Nanobody mutations at a helical site on a Morganellaceae epimerase/dehydratase

This site asks a binder to cover nonpolar helix surface while accommodating the charged side chains scattered through it. Burying leucine, isoleucine and methionine is generally favorable, but burying a neighboring glutamate or lysine is costly unless it finds a polar partner. The target is an NAD-dependent epimerase/dehydratase family protein from Morganellaceae, and the binder is a 112-residue nanobody.

Target sequence: MGKKRILVLGANSYIGQNLLPALIKQGHMITAATRQLDWARAQNWPNTQCCYVDLRAAKTLNNIMTNIDIVYFLVHSMSANNNLIEQECLAALNVKNVLKHSQVKQVIYLSALQNHCCHSQHLMARKLTGEILRESKIPLT

Starting nanobody: EVQLVESGGGLVQAGGSLRLSCVASGITVSEGILAWYRQPPGNERDWVATIIRRYLFYADSVKGRFTVSRDNAKNTLYLQMNSLEPEDTATYYCWDKQNKIWGQGTLVTVSS

Nothing here is measured: the structures are computed, and each change in binding reflects how a structure prediction model rates that variant's interface. Numbering runs sequentially along each chain, without an antibody numbering scheme. Mutations are always in the nanobody, and each design is compared with the baseline, the best design up to that point.

(1) I33->R + Y55->Q. In the starting design, I33 of CDR1 rests on target E86, C89, L90 and L93, while Y55 of CDR2 lies against target M124. The pair is expected to hurt binding badly. No reliable binding mode emerges, so new contacts cannot be assigned. Both mutations bring polar groups to largely nonpolar surface, which may be the cost.

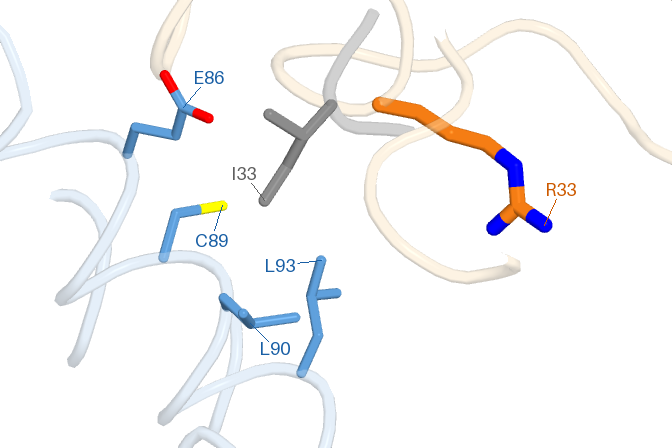
I33->R overlaid on the baseline pose near target E86, C89, L90 and L93, with the old side chain gray, the new one orange and target residues blue. The close-ups each come from a single predicted structure, whose polar contacts are dashed; the text goes by what most predictions agree on, which may be fewer bonds.

(2) I52->E + R53->K + Y55->G. Within CDR2, I52 contacts target I85, E86 and C89, and Y55 covers target M124. R53 leans on target L128 and forms a salt bridge with target E135, despite the like charge of target K96 nearby. This combination is expected to hurt severely. The complex is too uncertain to interpret, but a carboxylate beside target E86 and the loss of the tyrosine ring are both plausible liabilities.

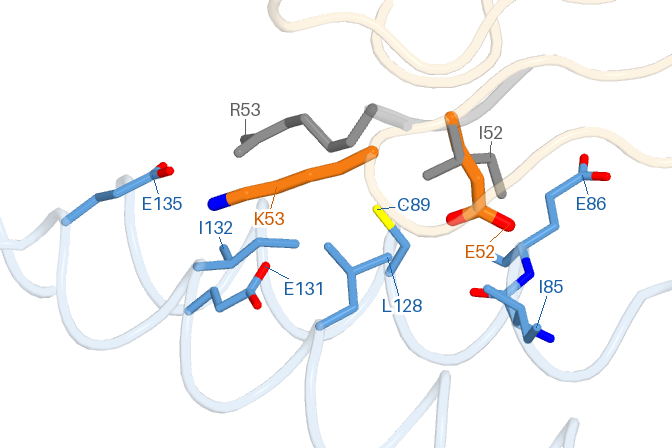
I52->E and R53->K overlaid on the baseline pose, with target I85, E86, C89, L128 and E135.

(3) I33->V + Y55->M. These replace the isoleucine on the target's E86 to L93 stretch and the tyrosine on target M124. Predicted binding is essentially unchanged, and the baseline stays. The shorter V33 only grazes target E86, L90 and L93, whereas M55 reaches target A125 and L128 as well as M124. A loss at one position may offset a gain at the other.

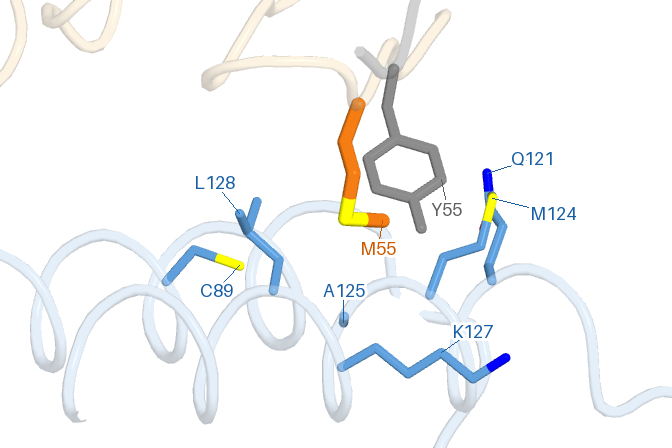
Y55->M beside target M124, A125 and L128.

(4) I33->R + R54->K + F57->I. I33 sits on the patch around target L90; in CDR2, R54 pairs with target E131 and F57 contacts target I85. A large penalty is expected, and the model cannot place the nanobody with confidence. Arginine at 33 recurs from design 1, suggesting that it suits the leucine patch poorly, though it is never tested alone.

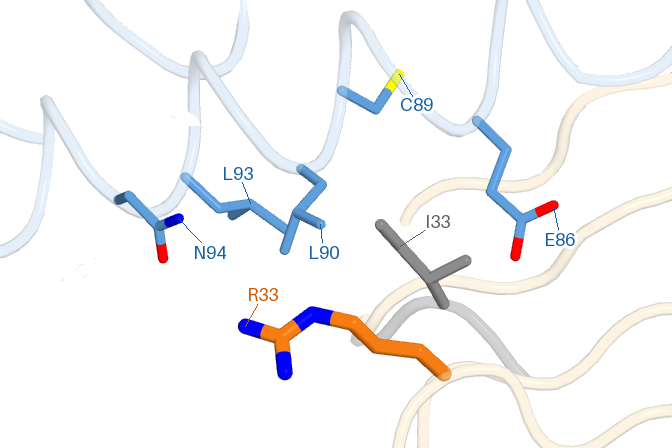
I33->R with target E86, C89, L90 and L93.

(5) I33->V + T50->P + Y55->L. Alongside I33 on the target's leucines and Y55 on target M124, this alters T50, a CDR2 residue in marginal contact with target E86. Together the mutations are expected to hurt greatly, leaving no dependable pose. Since design 3 accommodates V33, suspicion falls on the other two. Proline removes a backbone hydrogen-bond donor and could distort the strand leading into the loop.

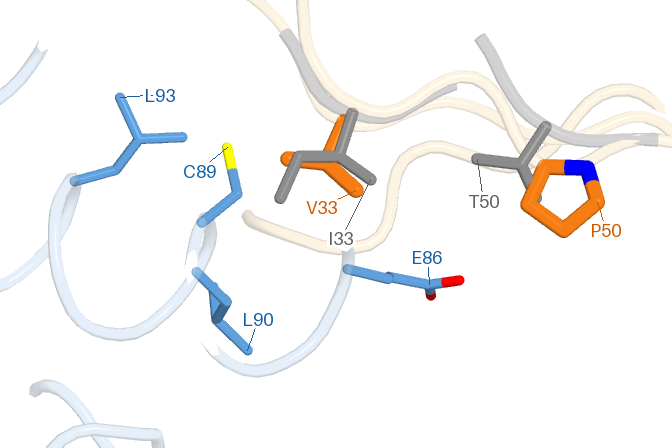
I33->V and T50->P overlaid on the baseline pose, facing target E86, C89, L90 and L93.

(6) I33->L + I52->T + R53->K. Both isoleucines bear on target E86 and C89, and R53 bridges to target E135. The expected effect is strongly harmful, with no credible arrangement of the complex. The substitutions look mild, but threonine offers less nonpolar surface and lysine keeps the charge without arginine's broad hydrogen-bonding group. Their separate costs are unknown.

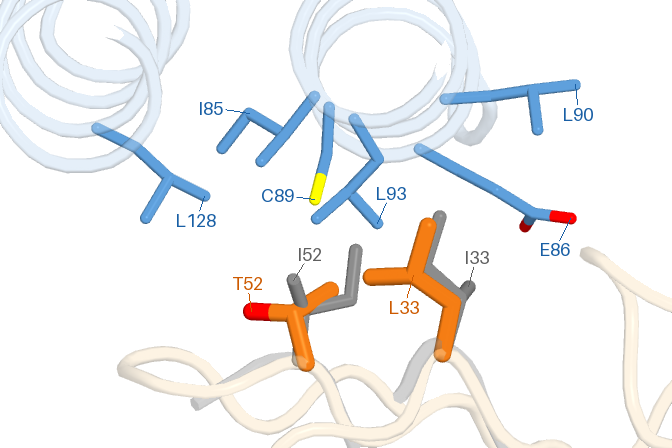
I33->L and I52->T overlaid on the baseline pose, with target I85, E86, C89, L90 and L93.

(7) E31->R + F57->L. E31 of CDR1 just brushes target L93, and F57 lies on target I85. Binding is expected to suffer heavily, and the nanobody's position becomes uncertain. The charge reversal may be unwelcome near target K96, or leucine may be an inadequate substitute for the flat ring.

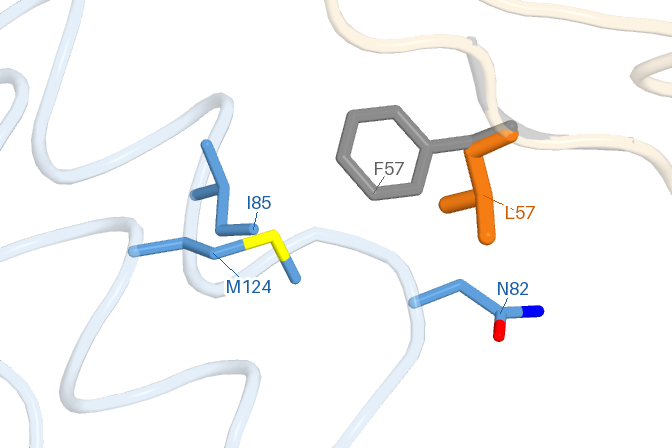
F57->L overlaid on the baseline pose near target N82, I85 and M124.

(8) I52->M + R53->Y. I52 abuts target I85, E86 and C89, while R53 touches target L128 and pairs with E135. These mutations are expected to hurt substantially, with no trustworthy pose to inspect. Tyrosine cannot form the salt bridge, which is a likely cause, although the flexible methionine may contribute.

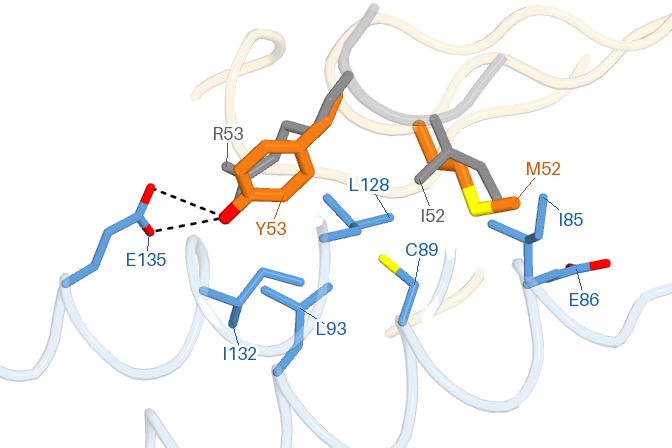
I52->M and R53->Y among target C89, L93, L128, I132 and E135.

(9) T50->H + I52->E. Both original residues face target E86, T50 loosely and I52 closely. The prediction is that they hurt by a wide margin, and no well-defined complex results. As in design 2, glutamate at 52 would bring like charges together, and histidine may crowd the same space.

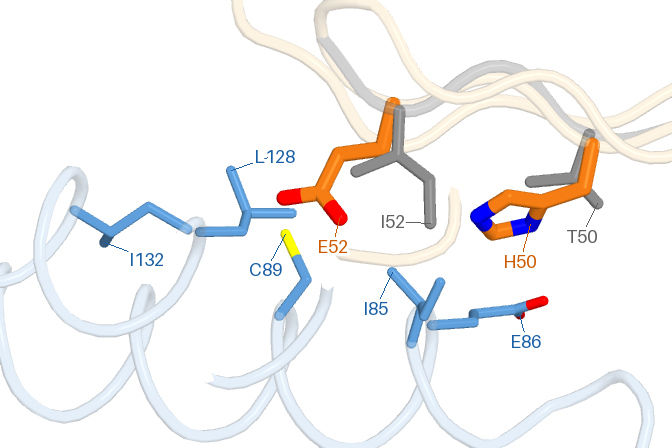
T50->H and I52->E overlaid on the baseline pose, with target I85, E86, C89 and L128.

(10) T50->S + K100->R. T50 makes only glancing contact with target E86, and K100 of CDR3 has no persistent target partner. The pair is expected to help, and it becomes the baseline. S50 and framework residue Y37 now hydrogen-bond to target E86, while Y55 gains a hydrogen bond to target E131. Nanobody K97 loses its salt bridge to E86, and I52 leaves target I85 and E86. Removing threonine's methyl group may let the hydroxyl approach the carboxylate. R100 remains out of contact, but an indirect contribution cannot be excluded.

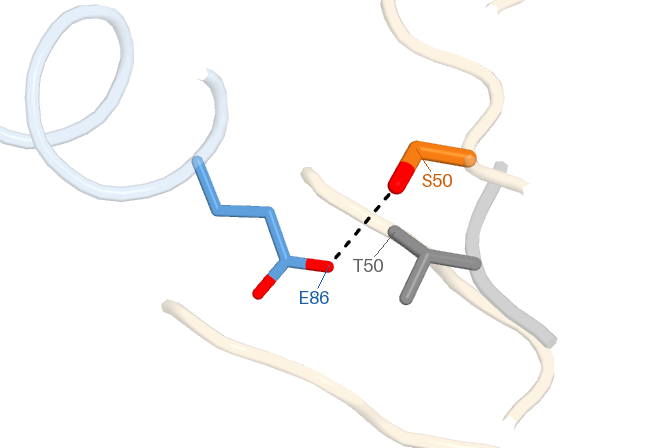
T50->S next to target E86.

(11) I33->P + R54->Y + L56->W. I33 covers target E86, C89, L90 and L93, R54 pairs with target E131, and L56 of CDR2 skims target Q121 and M124. This set is expected to hurt. The nanobody shifts: P33 misses both leucines, Y54 scarcely reaches E131, and W56 finds no lasting partner. Y37 and S50 also lose their hydrogen bonds to target E86. A new salt bridge from nanobody E31 to target K96 apparently does not compensate.

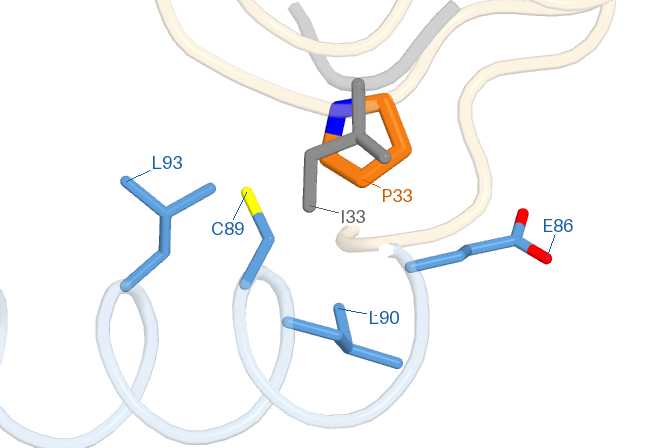
I33->P beside target E86, C89, L90 and L93.

(12) I33->Q + F57->Y. I33 occupies the patch around target L90, and in this baseline F57 spans target I85, Q121, M124, A125 and L128. Expected binding deteriorates sharply, and the model settles on no convincing pose. Each mutation adds a polar group to a mostly nonpolar contact, probably incurring a cost for shedding water.

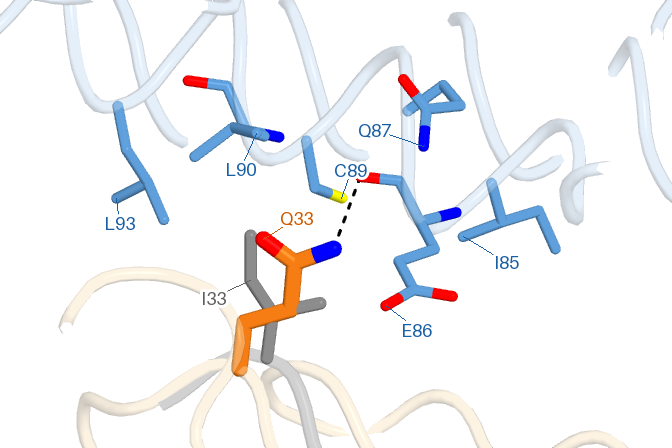
I33->Q with target E86, C89, L90 and L93.

(13) I52->F + Y55->F + K97->A. I52 now contacts target C89 and L128. Y55 lies on target M124, L128 and E131, hydrogen-bonding to the last, and K97 of CDR3 runs along target E86, Q87 and L90. These mutations are expected to help, and all are carried forward. F52 extends to target L93 and I132, F55 gives up the hydrogen bond but adds target K127, and A97 still touches E86. Fuller nonpolar packing between the helices is a reasonable explanation, although no single mutation can be credited.

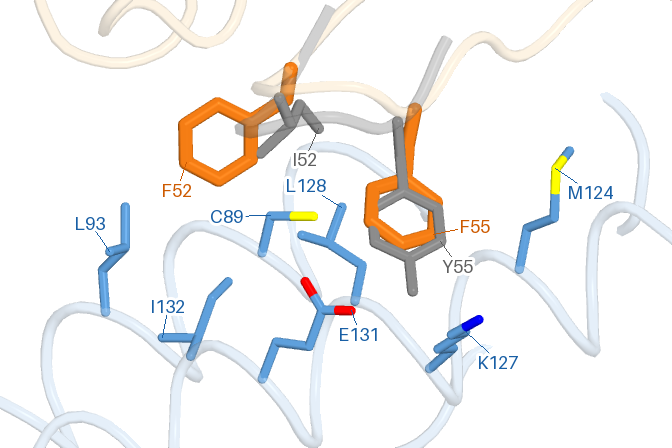
I52->F and Y55->F against target C89, L93, M124, K127, L128, E131 and I132.

(14) F57->V + Q98->L. F57 stretches from target I85 to the helix bearing M124, and Q98 of CDR3 rests on target L90. The substitutions are expected to hurt. V57 keeps target I85 and Q121 but loses M124, A125 and L128, while L98 only brushes target L90 and L93. The backbone hydrogen bond from nanobody Y58 to target Q121 also disappears. Valine is probably too short to fill the ring's space.

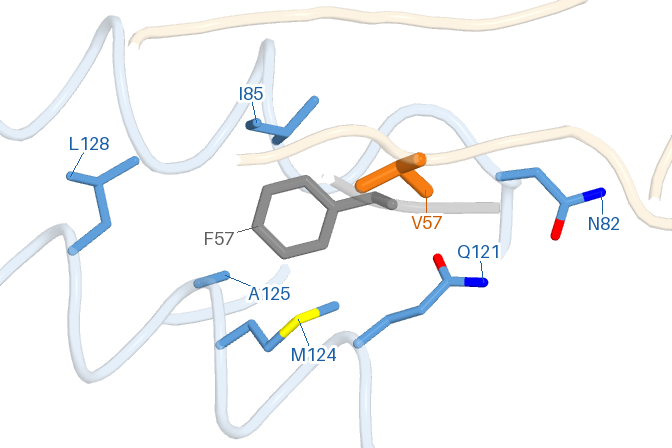
F57->V near target I85, Q121, M124, A125 and L128.

(15) L34->I + R53->Y. L34 of CDR1 makes no sustained target contact, whereas R53 pairs with target E135 close to target K96. A steep decline in binding is expected, with no reliable placement of the nanobody. The parallel with design 8 points to the missing salt bridge, though I34 could also disturb the nanobody's own packing.

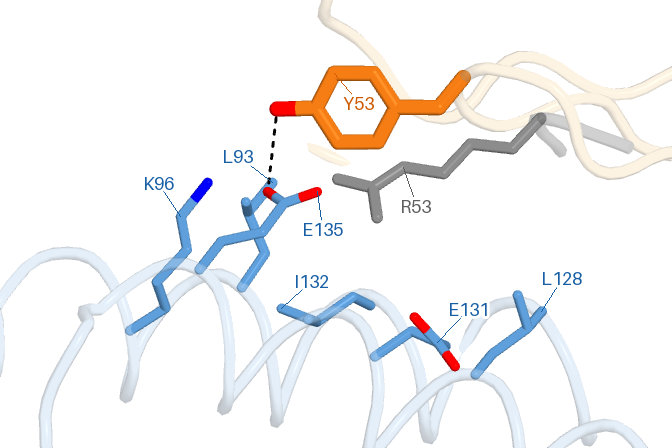
R53->Y with target K96, L128, E131, I132 and E135.

(16) G32->A + L56->I. G32 of CDR1 has no regular target partner, and L56 lightly touches target Q121 and M124. The two are expected to help, giving a new baseline. Their contacts stay as they were and do not explain the gain. Alanine and the beta-branched isoleucine both restrict backbone motion, so they might steady the loops.

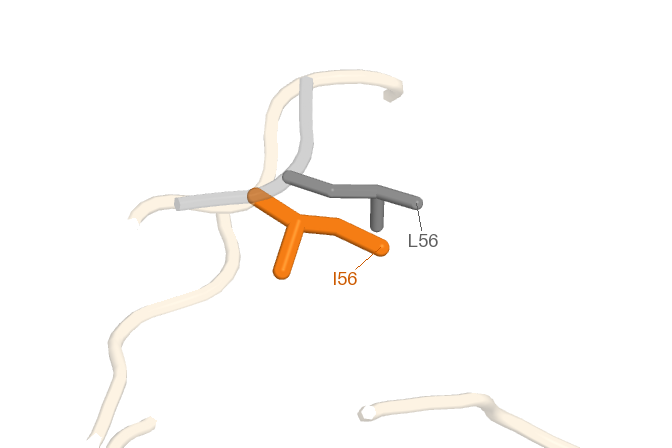
L56->I, with no target residue near enough to be drawn.

(17) F55->M + F57->Y. F55 covers target M124, K127, L128 and E131, and F57 covers target I85, Q121, M124, A125 and L128. This pair is expected to hurt severely. In a shifted pose, M55 moves toward target I85 and A125, while Y57 hydrogen-bonds to the target Q121 backbone and leaves M124, A125 and L128. The hydrogen bonds from nanobody S50 to target E86 and from nanobody Y58 to target Q121 are lost. Methionine at 55 is accommodated in design 3 and Y57 also appears in design 12, so the added hydroxyl is the likelier problem.

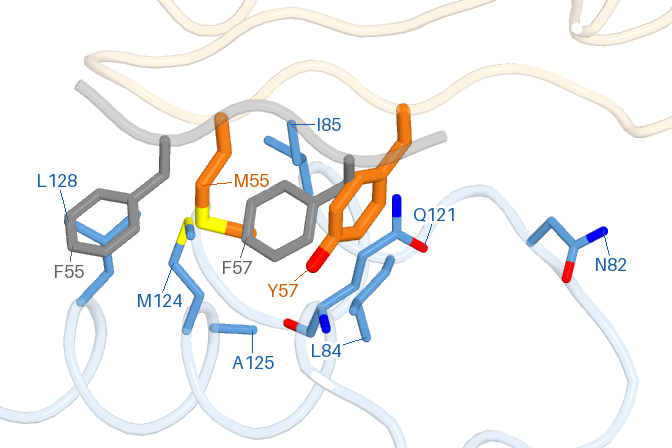
F55->M and F57->Y among target L84, I85, Q121, M124, A125 and L128.

(18) I56->F + F57->L. I56 sits at the fringe of target Q121 and M124, and F57 lies between target I85 and L128. Binding is expected to be hurt. F56 makes no consistent contact, and L57 retains only target I85 and Q121. As the nanobody shifts, S50 trades target E86 for N83, and F55 leaves target K127 and E131. The resemblance to design 14 suggests that aliphatic side chains cannot match the ring's reach.

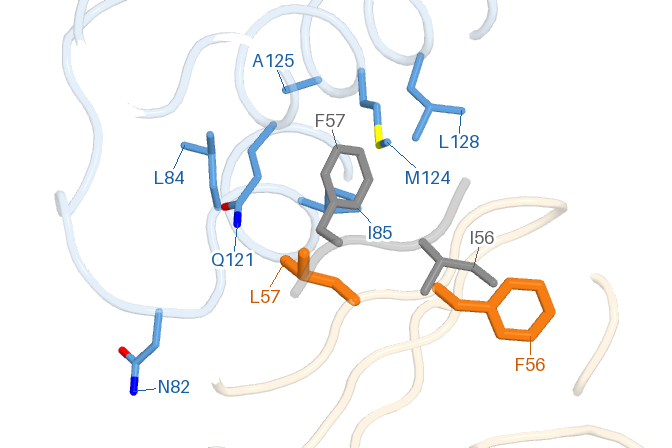
I56->F and F57->L near target I85, Q121, M124, A125 and L128.

The best design overall is design 16, which carries G32->A + T50->S + I52->F + Y55->F + L56->I + K97->A + K100->R. Its predicted binding is far better than that of the start, although the modelled interface is only moderately confident.

Final nanobody: EVQLVESGGGLVQAGGSLRLSCVASGITVSEAILAWYRQPPGNERDWVASIFRRFIFYADSVKGRFTVSRDNAKNTLYLQMNSLEPEDTATYYCWDAQNRIWGQGTLVTVSS

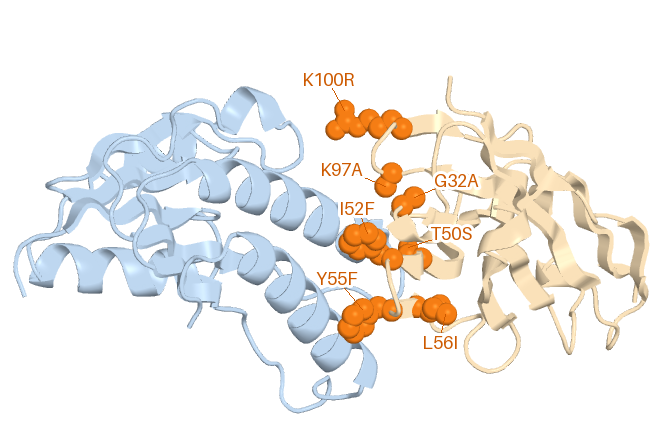
The final complex, with the target pale blue, the nanobody pale orange and side chains that differ from the start as orange spheres.

The predictions favor an aromatic CDR2 surface bordered by specific polar partners. Nanobody F52 covers target C89, L93, L128 and I132, F55 lies along target M124 to E131, and F57 links target I85 with M124, A125 and L128. I33 supplies a branched nonpolar contact with target C89 and L90, assisted at L90 by Q98, while framework W47 rests on the target's A80 to N82 loop. Target E86 takes neutral hydrogen-bond donors, namely nanobody Y37, S50 and W95. Arginines at nanobody positions 53 and 54 pair with target E135 and E131, respectively.

Because every design combines mutations, the cautions are inferences. The predictions disfavor polar or charged side chains at 33 and 52, proline or histidine at 50, large aromatics at 56, and replacing either arginine, even with lysine. Position 57 appears to need phenylalanine itself, since every design that places an aliphatic residue or tyrosine there is expected to bind less well.